The target was an HTH LysR-type domain-containing protein from Pseudomonadota: MSTLSVHGLTRRVDLFTLRLFLTVVEERQIRRAAIRENIAASAATKRIQDLEDIAGVQLFERNPSGVAPSAAGEVLARHLRLLFENLEDMRRELGEFSEGVRGHVTVGTTGAVIIQYLAREIGEFSRNFPLVELELKQDANTNLVRSVVAGDVDLAVYIVSPDIDDEPLDSLPYRVDRLVALVPHGHTLGEQPEVAFADLIREPFIAMHPNTTLMSDVNRAAREIGRVVHPKFTINGPEAARSLVEAGLGVTILPECMVSLEASTRSTVLRIPEPWTTRSVRIGTRRGKAVTAATRALIRQLTEQPGPGSS

The starting design was a 69-residue minibinder: DDDDDDDEDEEEAEAEALAFAQSIYYYSGGDDDVPFRIRITSGSHTFEFEITPDGPYLLYHTSSSSLRD

Co-folded model of the target and the binder:
Amino acid sequence: MSTLSVHGLTRRVDLFTLRLFLTVVEERQIRRAAIRENIAASAATKRIQDLEDIAGVQLFERNPSGVAPSAAGEVLARHLRLLFENLEDMRRELGEFSEGVRGHVTVGTTGAVIIQYLAREIGEFSRNFPLVELELKQDANTNLVRSVVAGDVDLAVYIVSPDIDDEPLDSLPYRVDRLVALVPHGHTLGEQPEVAFADLIREPFIAMHPNTTLMSDVNRAAREIGRVVHPKFTINGPEAARSLVEAGLGVTILPECMVSLEASTRSTVLRIPEPWTTRSVRIGTRRGKAVTAATRALIRQLTEQPGPGSS
Amino acid sequence: DDDDDDDEDEEEAEAEALAFAQSIYYYSGGDDDVPFRIRITSGSHTFEFEITPDGPYLLYHTSSSSLRD
Repeated sequence: MSTLSVHGLTRRVDLFTLRLFLTVVEERQIRRAAIRENIAASAATKRIQDLEDIAGVQLFERNPSGVAPSAAGEVLARHLRLLFENLEDMRRELGEFSEGVRGHVTVGTTGAVIIQYLAREIGEFSRNFPLVELELKQDANTNLVRSVVAGDVDLAVYIVSPDIDDEPLDSLPYRVDRLVALVPHGHTLGEQPEVAFADLIREPFIAMHPNTTLMSDVNRAAREIGRVVHPKFTINGPEAARSLVEAGLGVTILPECMVSLEASTRSTVLRIPEPWTTRSVRIGTRRGKAVTAATRALIRQLTEQPGPGSS
Repeated sequence: DDDDDDDEDEEEAEAEALAFAQSIYYYSGGDDDVPFRIRITSGSHTFEFEITPDGPYLLYHTSSSSLRD
């Protein structure tokens, strides 16, 4: 059993050999790892043997098809992965001091999220990071995960929904979105500040396009209570829905932020108490892919609260 | 779809992108800030705006086919 100290280890083992070790674990063949690391196979073999000598234990089991990590090799691999993650963080942070944050960031999101949340953030971000070019790609919520995975956007800001499988993403919380009812001024339902969903959908209903996350959630909620929504109108966009409500032609459901931006005396906003009307808005990047400094800067701003006392 | 639909799609996309730019402008107001640019894409249409203290201004528009990478 070697009594190797941390000080002794850092003097005897270089970082290249440690990276080569991980490459051998991935490739399962020293020859393939040597190719990836641009060294001779004999040099790779010697470095691995020297590492095993320093560790005082075999790190690989050799077999006819190549190599596999031993139990000790698996322990070392786990620790080295964390080490190299830290080295990458150090590289990124030092780069930010020397160059300023530059680049291009493409954000995939919905129109509602732009209006409700991102518009506020973008001005501040652009002032703080003037060398970063920002692009917003507006899309349907159901397309956003695919857009991240395909590399069409660097991150998505999306609404969590049963129709969305975000398992391929690394995901962070961003905001909470609430759906509310909008009814004509003077409508009987408006006599109370809340309306049960079941009561709301008995009225002439103004529906958003079926491909929206909103209408998917509405239709699911109706099915769960044994109902089918039969829209009086189907329209594209919250502005049209609001106009029809103000004309007295029916009721609708909209994101709260869309109604609070424009006050109206011709309609009344009601809470919908059912839990499904509260939805999480999240930030997603492709799992396992390193993000650029520009993308990280944007994510950091979106996930950190504004300075002191923005309430 | 025919050529008339493409013209209407561009006008609708431009109006929507302008609404997004106006919302960004609304929250960006205040101090004597340096103008900045934002690119907004919806479908095949991309619009670039300059956000200034005096408002959003459309700088240019480009379009791409839906059959591209």

The site combined a helical surface of the target, running from Gly111 to Arg127, with a strand from Leu134 to Gln138. The binder's first helix laid Phe20, Ile24 and Tyr27 against the helical surface, and its loop residue Asp33 formed a salt bridge with the target's Arg127. Its first strand contributed Phe36 and Ile38 and paired with the target strand through the backbones of Arg39 and Thr41. All structures and binding outcomes described here were computed, and none was measured.

The mutant F36H+T41Y came out far behind the starting design in the prediction. The binder's Phe36 had rested on the target's Gly123 and Ser126, while Thr41 had hydrogen-bonded to Glu135, packed against Lys137 and paired with Leu136 and Gln138. Histidine is more polar than phenylalanine, and tyrosine much bulkier than threonine. The mutant could not be placed reliably on the target, so its contacts were unknown and the two effects could not be separated.

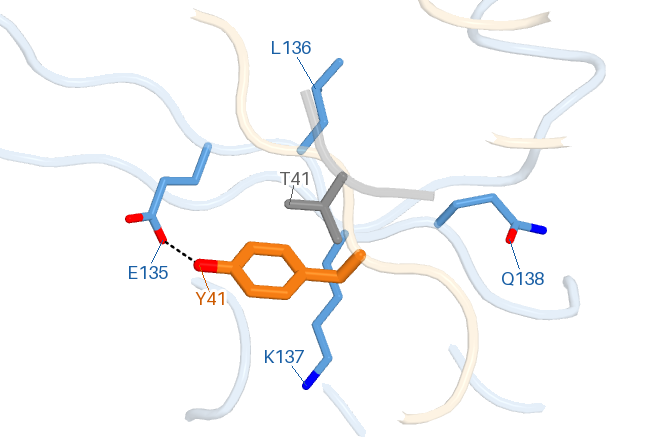
T41Y beside target Glu135, Leu136, Lys137 and Gln138, with the old side chain in gray, the new one in orange and target residues in blue. Here and below, any dashes link polar atoms that lie close in one sampled model; the discussion ignores those that don't recur across predictions.

E16Q+I38M was expected to be a weaker binder than the start. Position 16, on the binder's helix, only grazed the target's Gln138 as either glutamate or glutamine. On the strand, Ile38 had packed against the target's Leu134, whereas Met38 lay against Ile122 and Leu136. Both side chains are hydrophobic, but flexible methionine may have suited the strand less well than branched isoleucine.

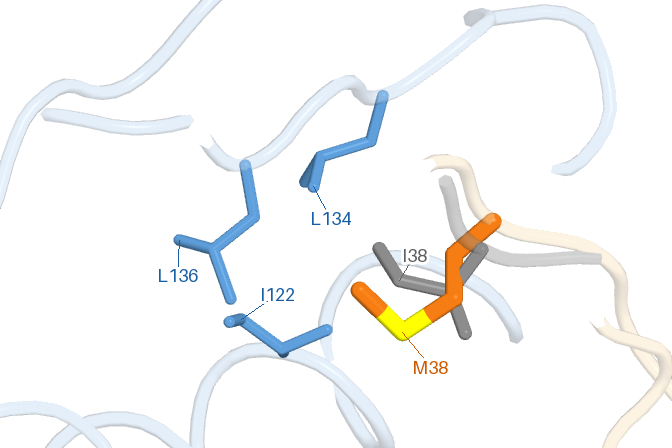
I38M with target Ile122, Leu134 and Leu136.

With F20S, predicted binding was greatly reduced. The binder's Phe20 had covered a largely nonpolar patch formed by the target's Gly111, Ile114, Ile115 and Gln138. Serine is too small and polar to cover the same area, and no dependable complex emerged. The ring's packing was probably important with the rest of the binder as it stood.

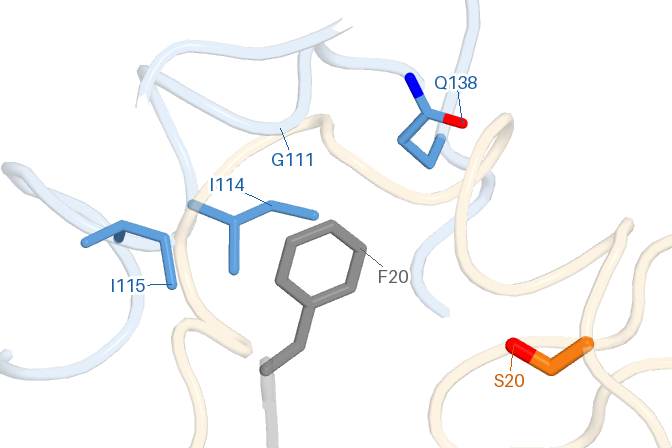
F20S laid onto the earlier design's pose, with target Gly111, Ile114, Ile115 and Gln138.

The pair S23M+F36V was computed to be unfavorable. On the binder's helix, Ser23 had only skirted the target's Ile115 and Ala119, and Met23 now packed against Ile115. Val36 kept the contact with Ser126 but lost Gly123, which the binder's Ser28 took up. The shorter reach of valine may have outweighed any new packing, although the substitutions were not separated here.

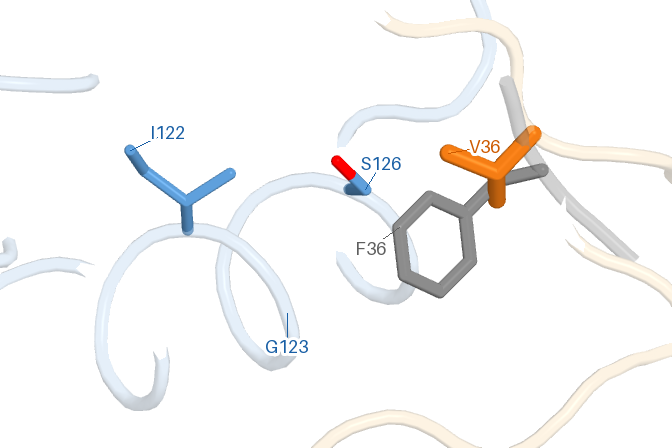
F36V with target Ile122, Gly123 and Ser126.

E16Q on its own left predicted binding essentially unchanged. Either side chain made only glancing contact with the target's Gln138, so the charge seemed to matter little. This pointed to I38M as the likely cause of the earlier loss with E16Q+I38M.

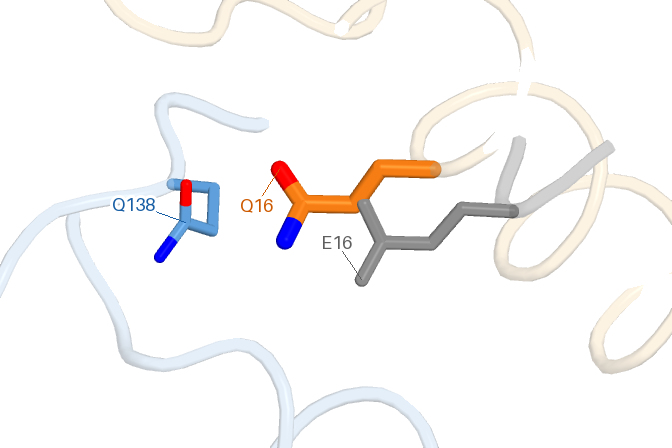
E16Q with target Gln138.

S28N came out about level with the start in the prediction. The binder's Ser28 had been in marginal contact with the target's Gly123 and Arg127. The longer asparagine packed on Gly123 and hydrogen-bonded to the backbone of Ala119 and Gly123. Such bonds may only repay the cost of taking polar groups out of water, and the substitution was not kept.

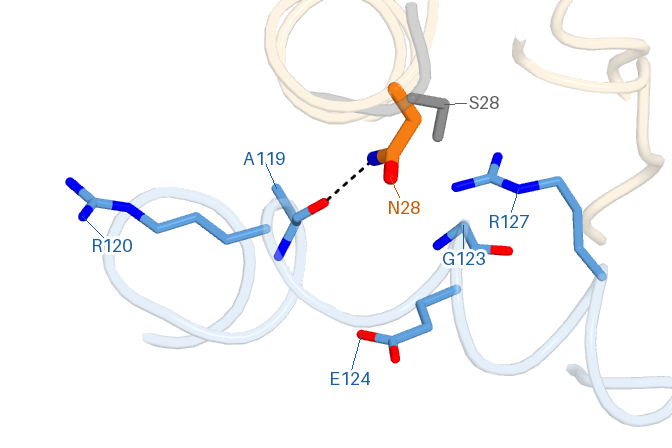
S28N with target Ala119, Arg120, Gly123, Glu124 and Arg127.

S23A was computed to be favorable and became the best design so far. Like the serine before it, the binder's Ala23 only brushed the target's Ile115 and Ala119, so its contacts did not explain the gain. Alanine favors a helix more than serine does and puts no hydroxyl beside these nonpolar residues, and either property could have helped. The mutants that followed all carried Ala23.

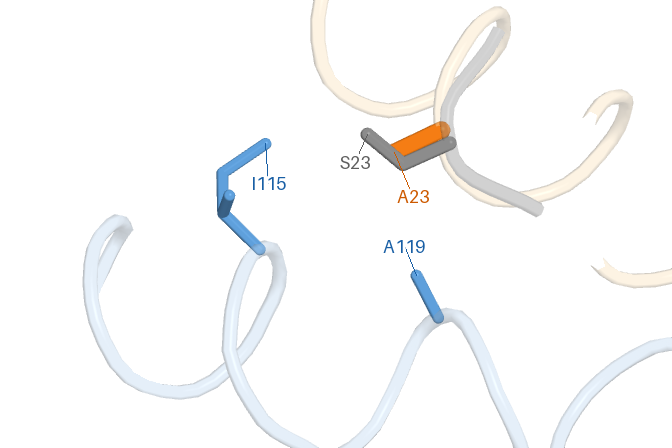
S23A with target Ile115 and Ala119.

For D3L+F20L, predicted binding was about the same as for the best design so far. Position 3, in the binder's acidic tail, had no lasting contact with the target in either form. Leu20 still covered the target's Gly111, Ile114 and Ile115, but no longer reached Gln138, which also lost its hydrogen bond from the binder's Ser42. An aliphatic side chain apparently served this patch about as well as a ring. Neither substitution was kept.

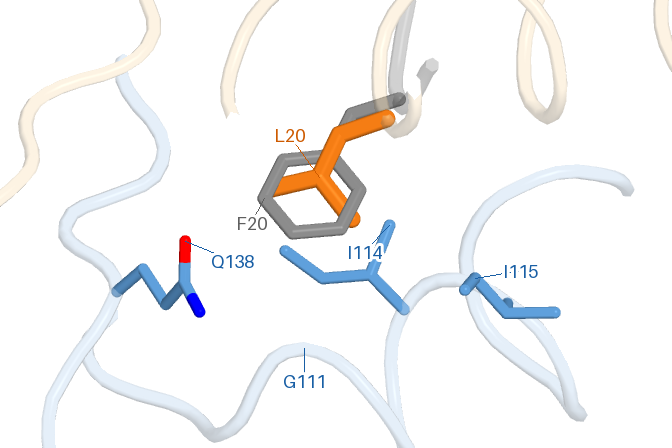
F20L with target Gly111, Ile114, Ile115 and Gln138.

Y27E+D33W came out behind in the prediction. The binder's Tyr27 had packed on the target's Ala119 and Arg120 and, in the Ala23 design, also hydrogen-bonded to Arg120. Glu27 kept the packing but lost that bond and, despite its charge, formed no salt bridge. In the loop, Trp33 gave up the salt bridge to the target's Arg127 and scarcely met that residue. The binder's Ile40 gained packing on Leu136, which did not make up the difference. Either substitution could have been responsible.

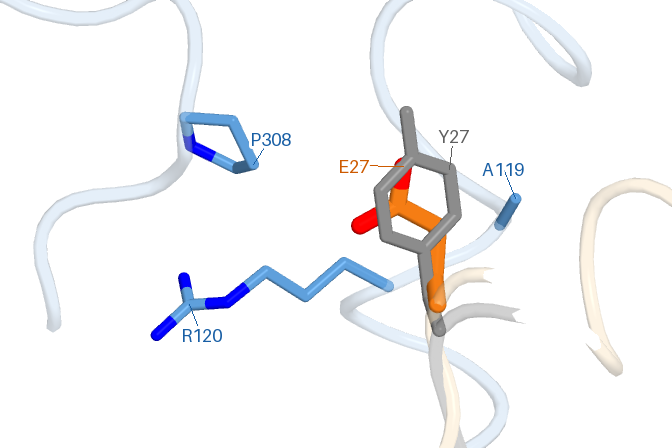
Y27E with target Ala119, Arg120 and Pro308.

Predicted binding was reduced by I24M. On the binder's helix, methionine packed against the target's Ala119 and Ile122 just as isoleucine had, but the backbone hydrogen bond between the binder's Arg39 and the target's Leu134 disappeared. The longer side chain may have altered how the helix sat, loosening the neighboring strand pairing.

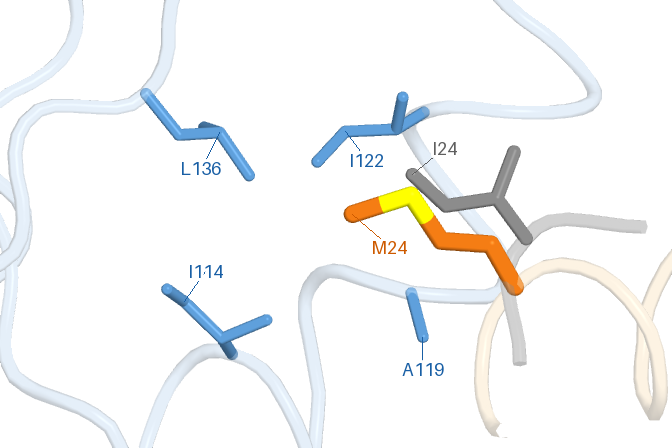
I24M with target Ile114, Ala119, Ile122 and Leu136.

I38V made no clear difference to predicted binding and was not carried forward. In the best design so far, the binder's Ile38 touched the target's Leu134 and Leu136, while the shorter valine reached only Leu136. Set beside the methionine result, this suggested that a branched, strand-favoring side chain mattered more here than length.

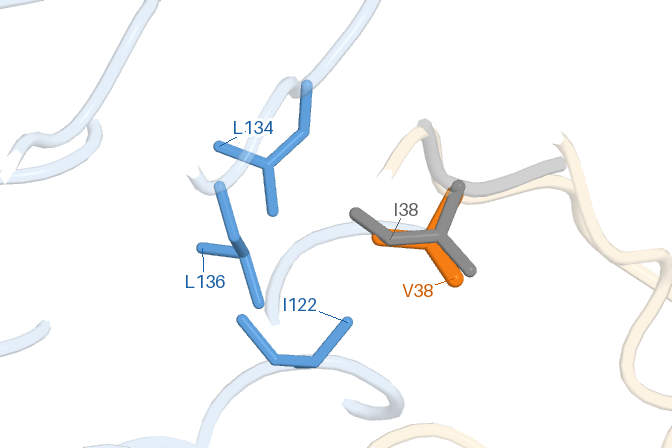
I38V with target Ile122, Leu134 and Leu136.

D6E was computed to be neutral. The position lay near the beginning of the binder's first helix, where neither aspartate nor glutamate made a persistent contact with the target. The exchange also preserved the negative charge, so little had changed.

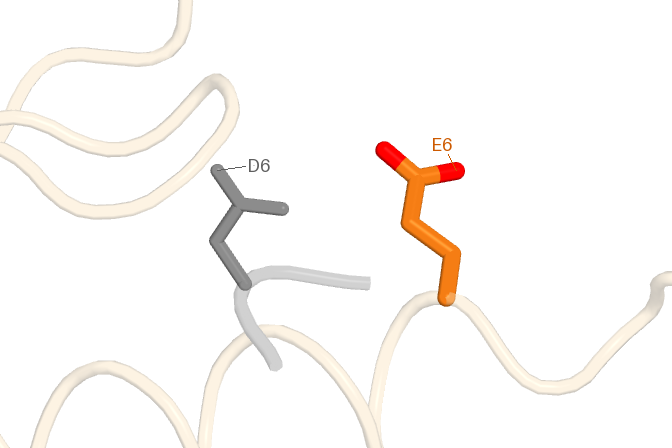
D6E with the old binder laid onto the new pose and no target residue close enough to be drawn.

The mutant F20S+Y27A roughly tied with the best design so far in the prediction. The binder's Ser20 kept contact with the target's Ile114 and hydrogen-bonded to Gln138, while Ser42 lost its bond to that residue. Ala27 still packed on Ala119 and Arg120, without the hydrogen bond to Arg120. On the binder's strand, Ile38 gained the target's Ile122, and Ile40 gained Leu136 and Gln138. Removing both rings may have let the binder settle differently, with the strand making up for the helix. The cost of F20S evidently depended on its surroundings, but the pair was not kept.

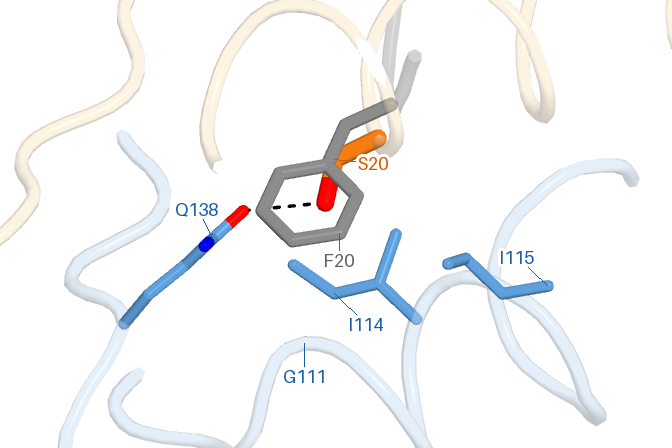
F20S with target Gly111, Ile114, Ile115 and Gln138.

F20S+S28N was expected to be a much weaker binder, and its position on the target was uncertain. The substitutions replaced the binder's Phe20, on the patch around the target's Ile114 and Ile115, and Ser28, which in the best design so far had a backbone hydrogen bond with Arg127. Because S28N had been neutral in the starting design, F20S was the likelier cause. Ala23 was present here too, suggesting that Y27A was what had made Ser20 tolerable.

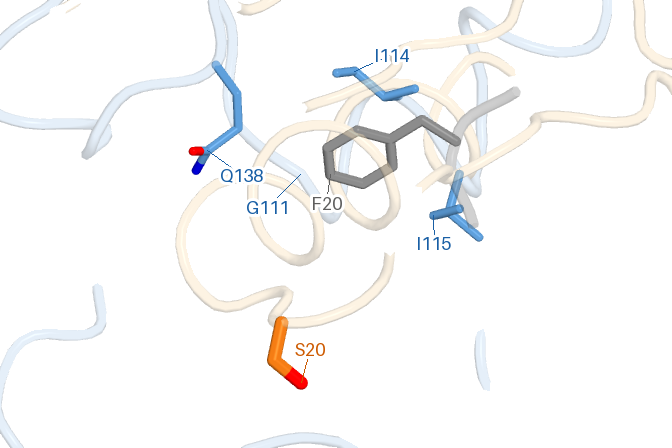
F20S laid onto the earlier design's pose, with target Gly111, Ile114, Ile115 and Gln138.

F36V alone was computed to be strongly unfavorable. The binder's Phe36 had spanned the target's Ile122, Gly123 and Ser126, but valine reached only Ser126. The binder shifted, losing the salt bridge from Asp33 to the target's Arg127 while its Ile40 gained contact with Leu136. Glycine leaves an open patch on a helix, and a broad ring probably filled the space over Gly123 as valine could not. This fitted the losses in both earlier mutants that replaced Phe36.

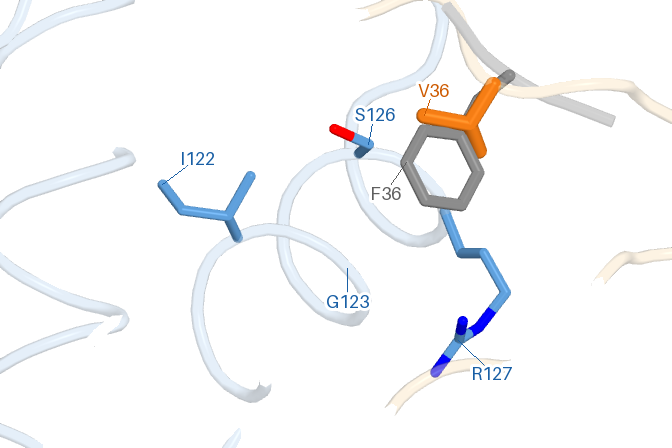
F36V with target Ile122, Gly123, Ser126 and Arg127.

The single substitution T41Y came out far behind in the prediction. The binder's Tyr41 retained the hydrogen bond to the target's Glu135, the packing on Lys137 and the backbone pairing with Leu136 and Gln138, and even added packing on Glu135. However, the binder's Arg39 lost its backbone bond to Leu134. The bulky ring may have strained the pairing, though the contacts only partly explained so large a drop. T41Y could therefore have accounted for much of the loss with F36H+T41Y.

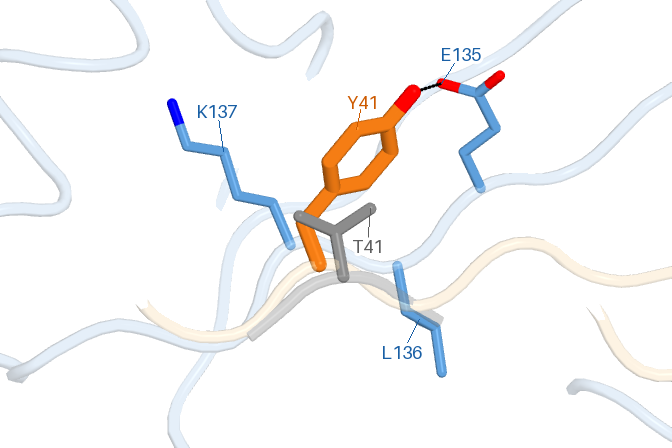
T41Y with target Glu135, Leu136 and Lys137.

With D33L+S42V, predicted binding was improved, and the mutant became the best design so far. The binder's Leu33 made no stable contact in place of the salt bridge to the target's Arg127, and Val42 only grazed Gln138, to which serine had hydrogen-bonded. Losing these contacts did not explain the gain. Valine may have steadied the binder's strand, or removing a charge may have helped a very acidic binder, but neither substitution was tested alone.

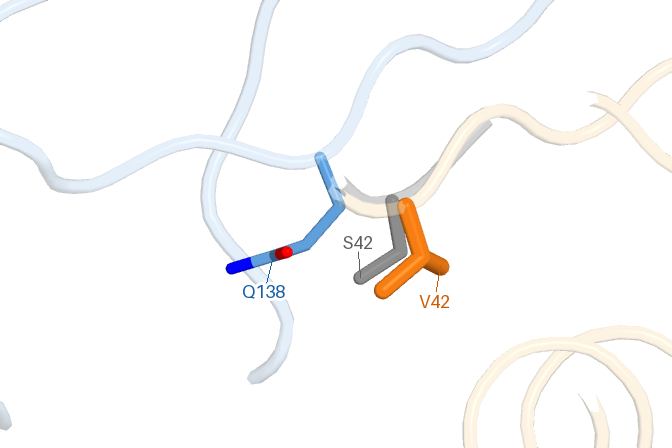
S42V with target Gln138.

The best design overall carried S23A+D33L+S42V. It was predicted to bind far better than the start, with a confidently modelled interface, and its sequence was: DDDDDDDEDEEEAEAEALAFAQAIYYYSGGDDLVPFRIRITVGSHTFEFEITPDGPYLLYHTSSSSLRD

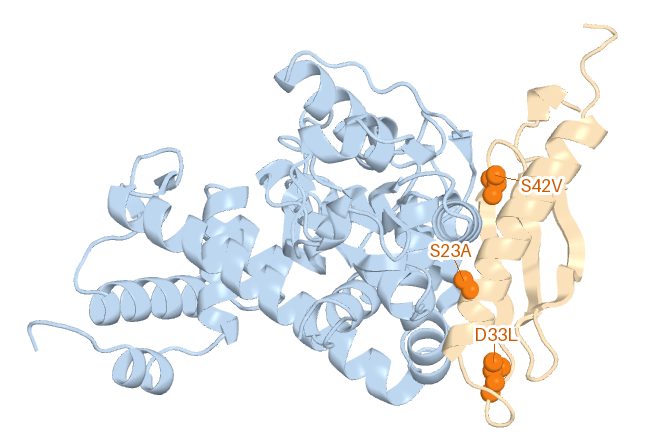
The whole final complex, with the target in pale blue, the binder in pale orange and side chains that differ from the start as orange spheres.

The predictions favored hydrophobic packing on the target's helical surface alongside intact backbone pairing with its strand. They preferred phenylalanine at binder position 36, over the target's Ile122, Gly123 and Ser126, and isoleucine at 24, against Ala119 and Ile122. Position 20 suited a large hydrophobic side chain, phenylalanine or leucine, over Ile114 and Ile115, with serine tolerated only alongside Y27A. Tyr27 supplied packing and a hydrogen bond at the target's Arg120, and alanine was preferred to serine at 23.

On the binder's strand, the predictions favored isoleucine or valine at 38 and compact threonine at 41, with the backbones of Arg39 and Thr41 bonded to the target's Leu134, Leu136 and Gln138. They argued against shrinking Phe36, putting methionine at 24 or probably 38, and placing tyrosine at 41. The polar contacts from binder positions 33 and 42 appeared dispensable when replaced together by leucine and valine, while extra hydrogen bonds from position 28 brought no predicted benefit.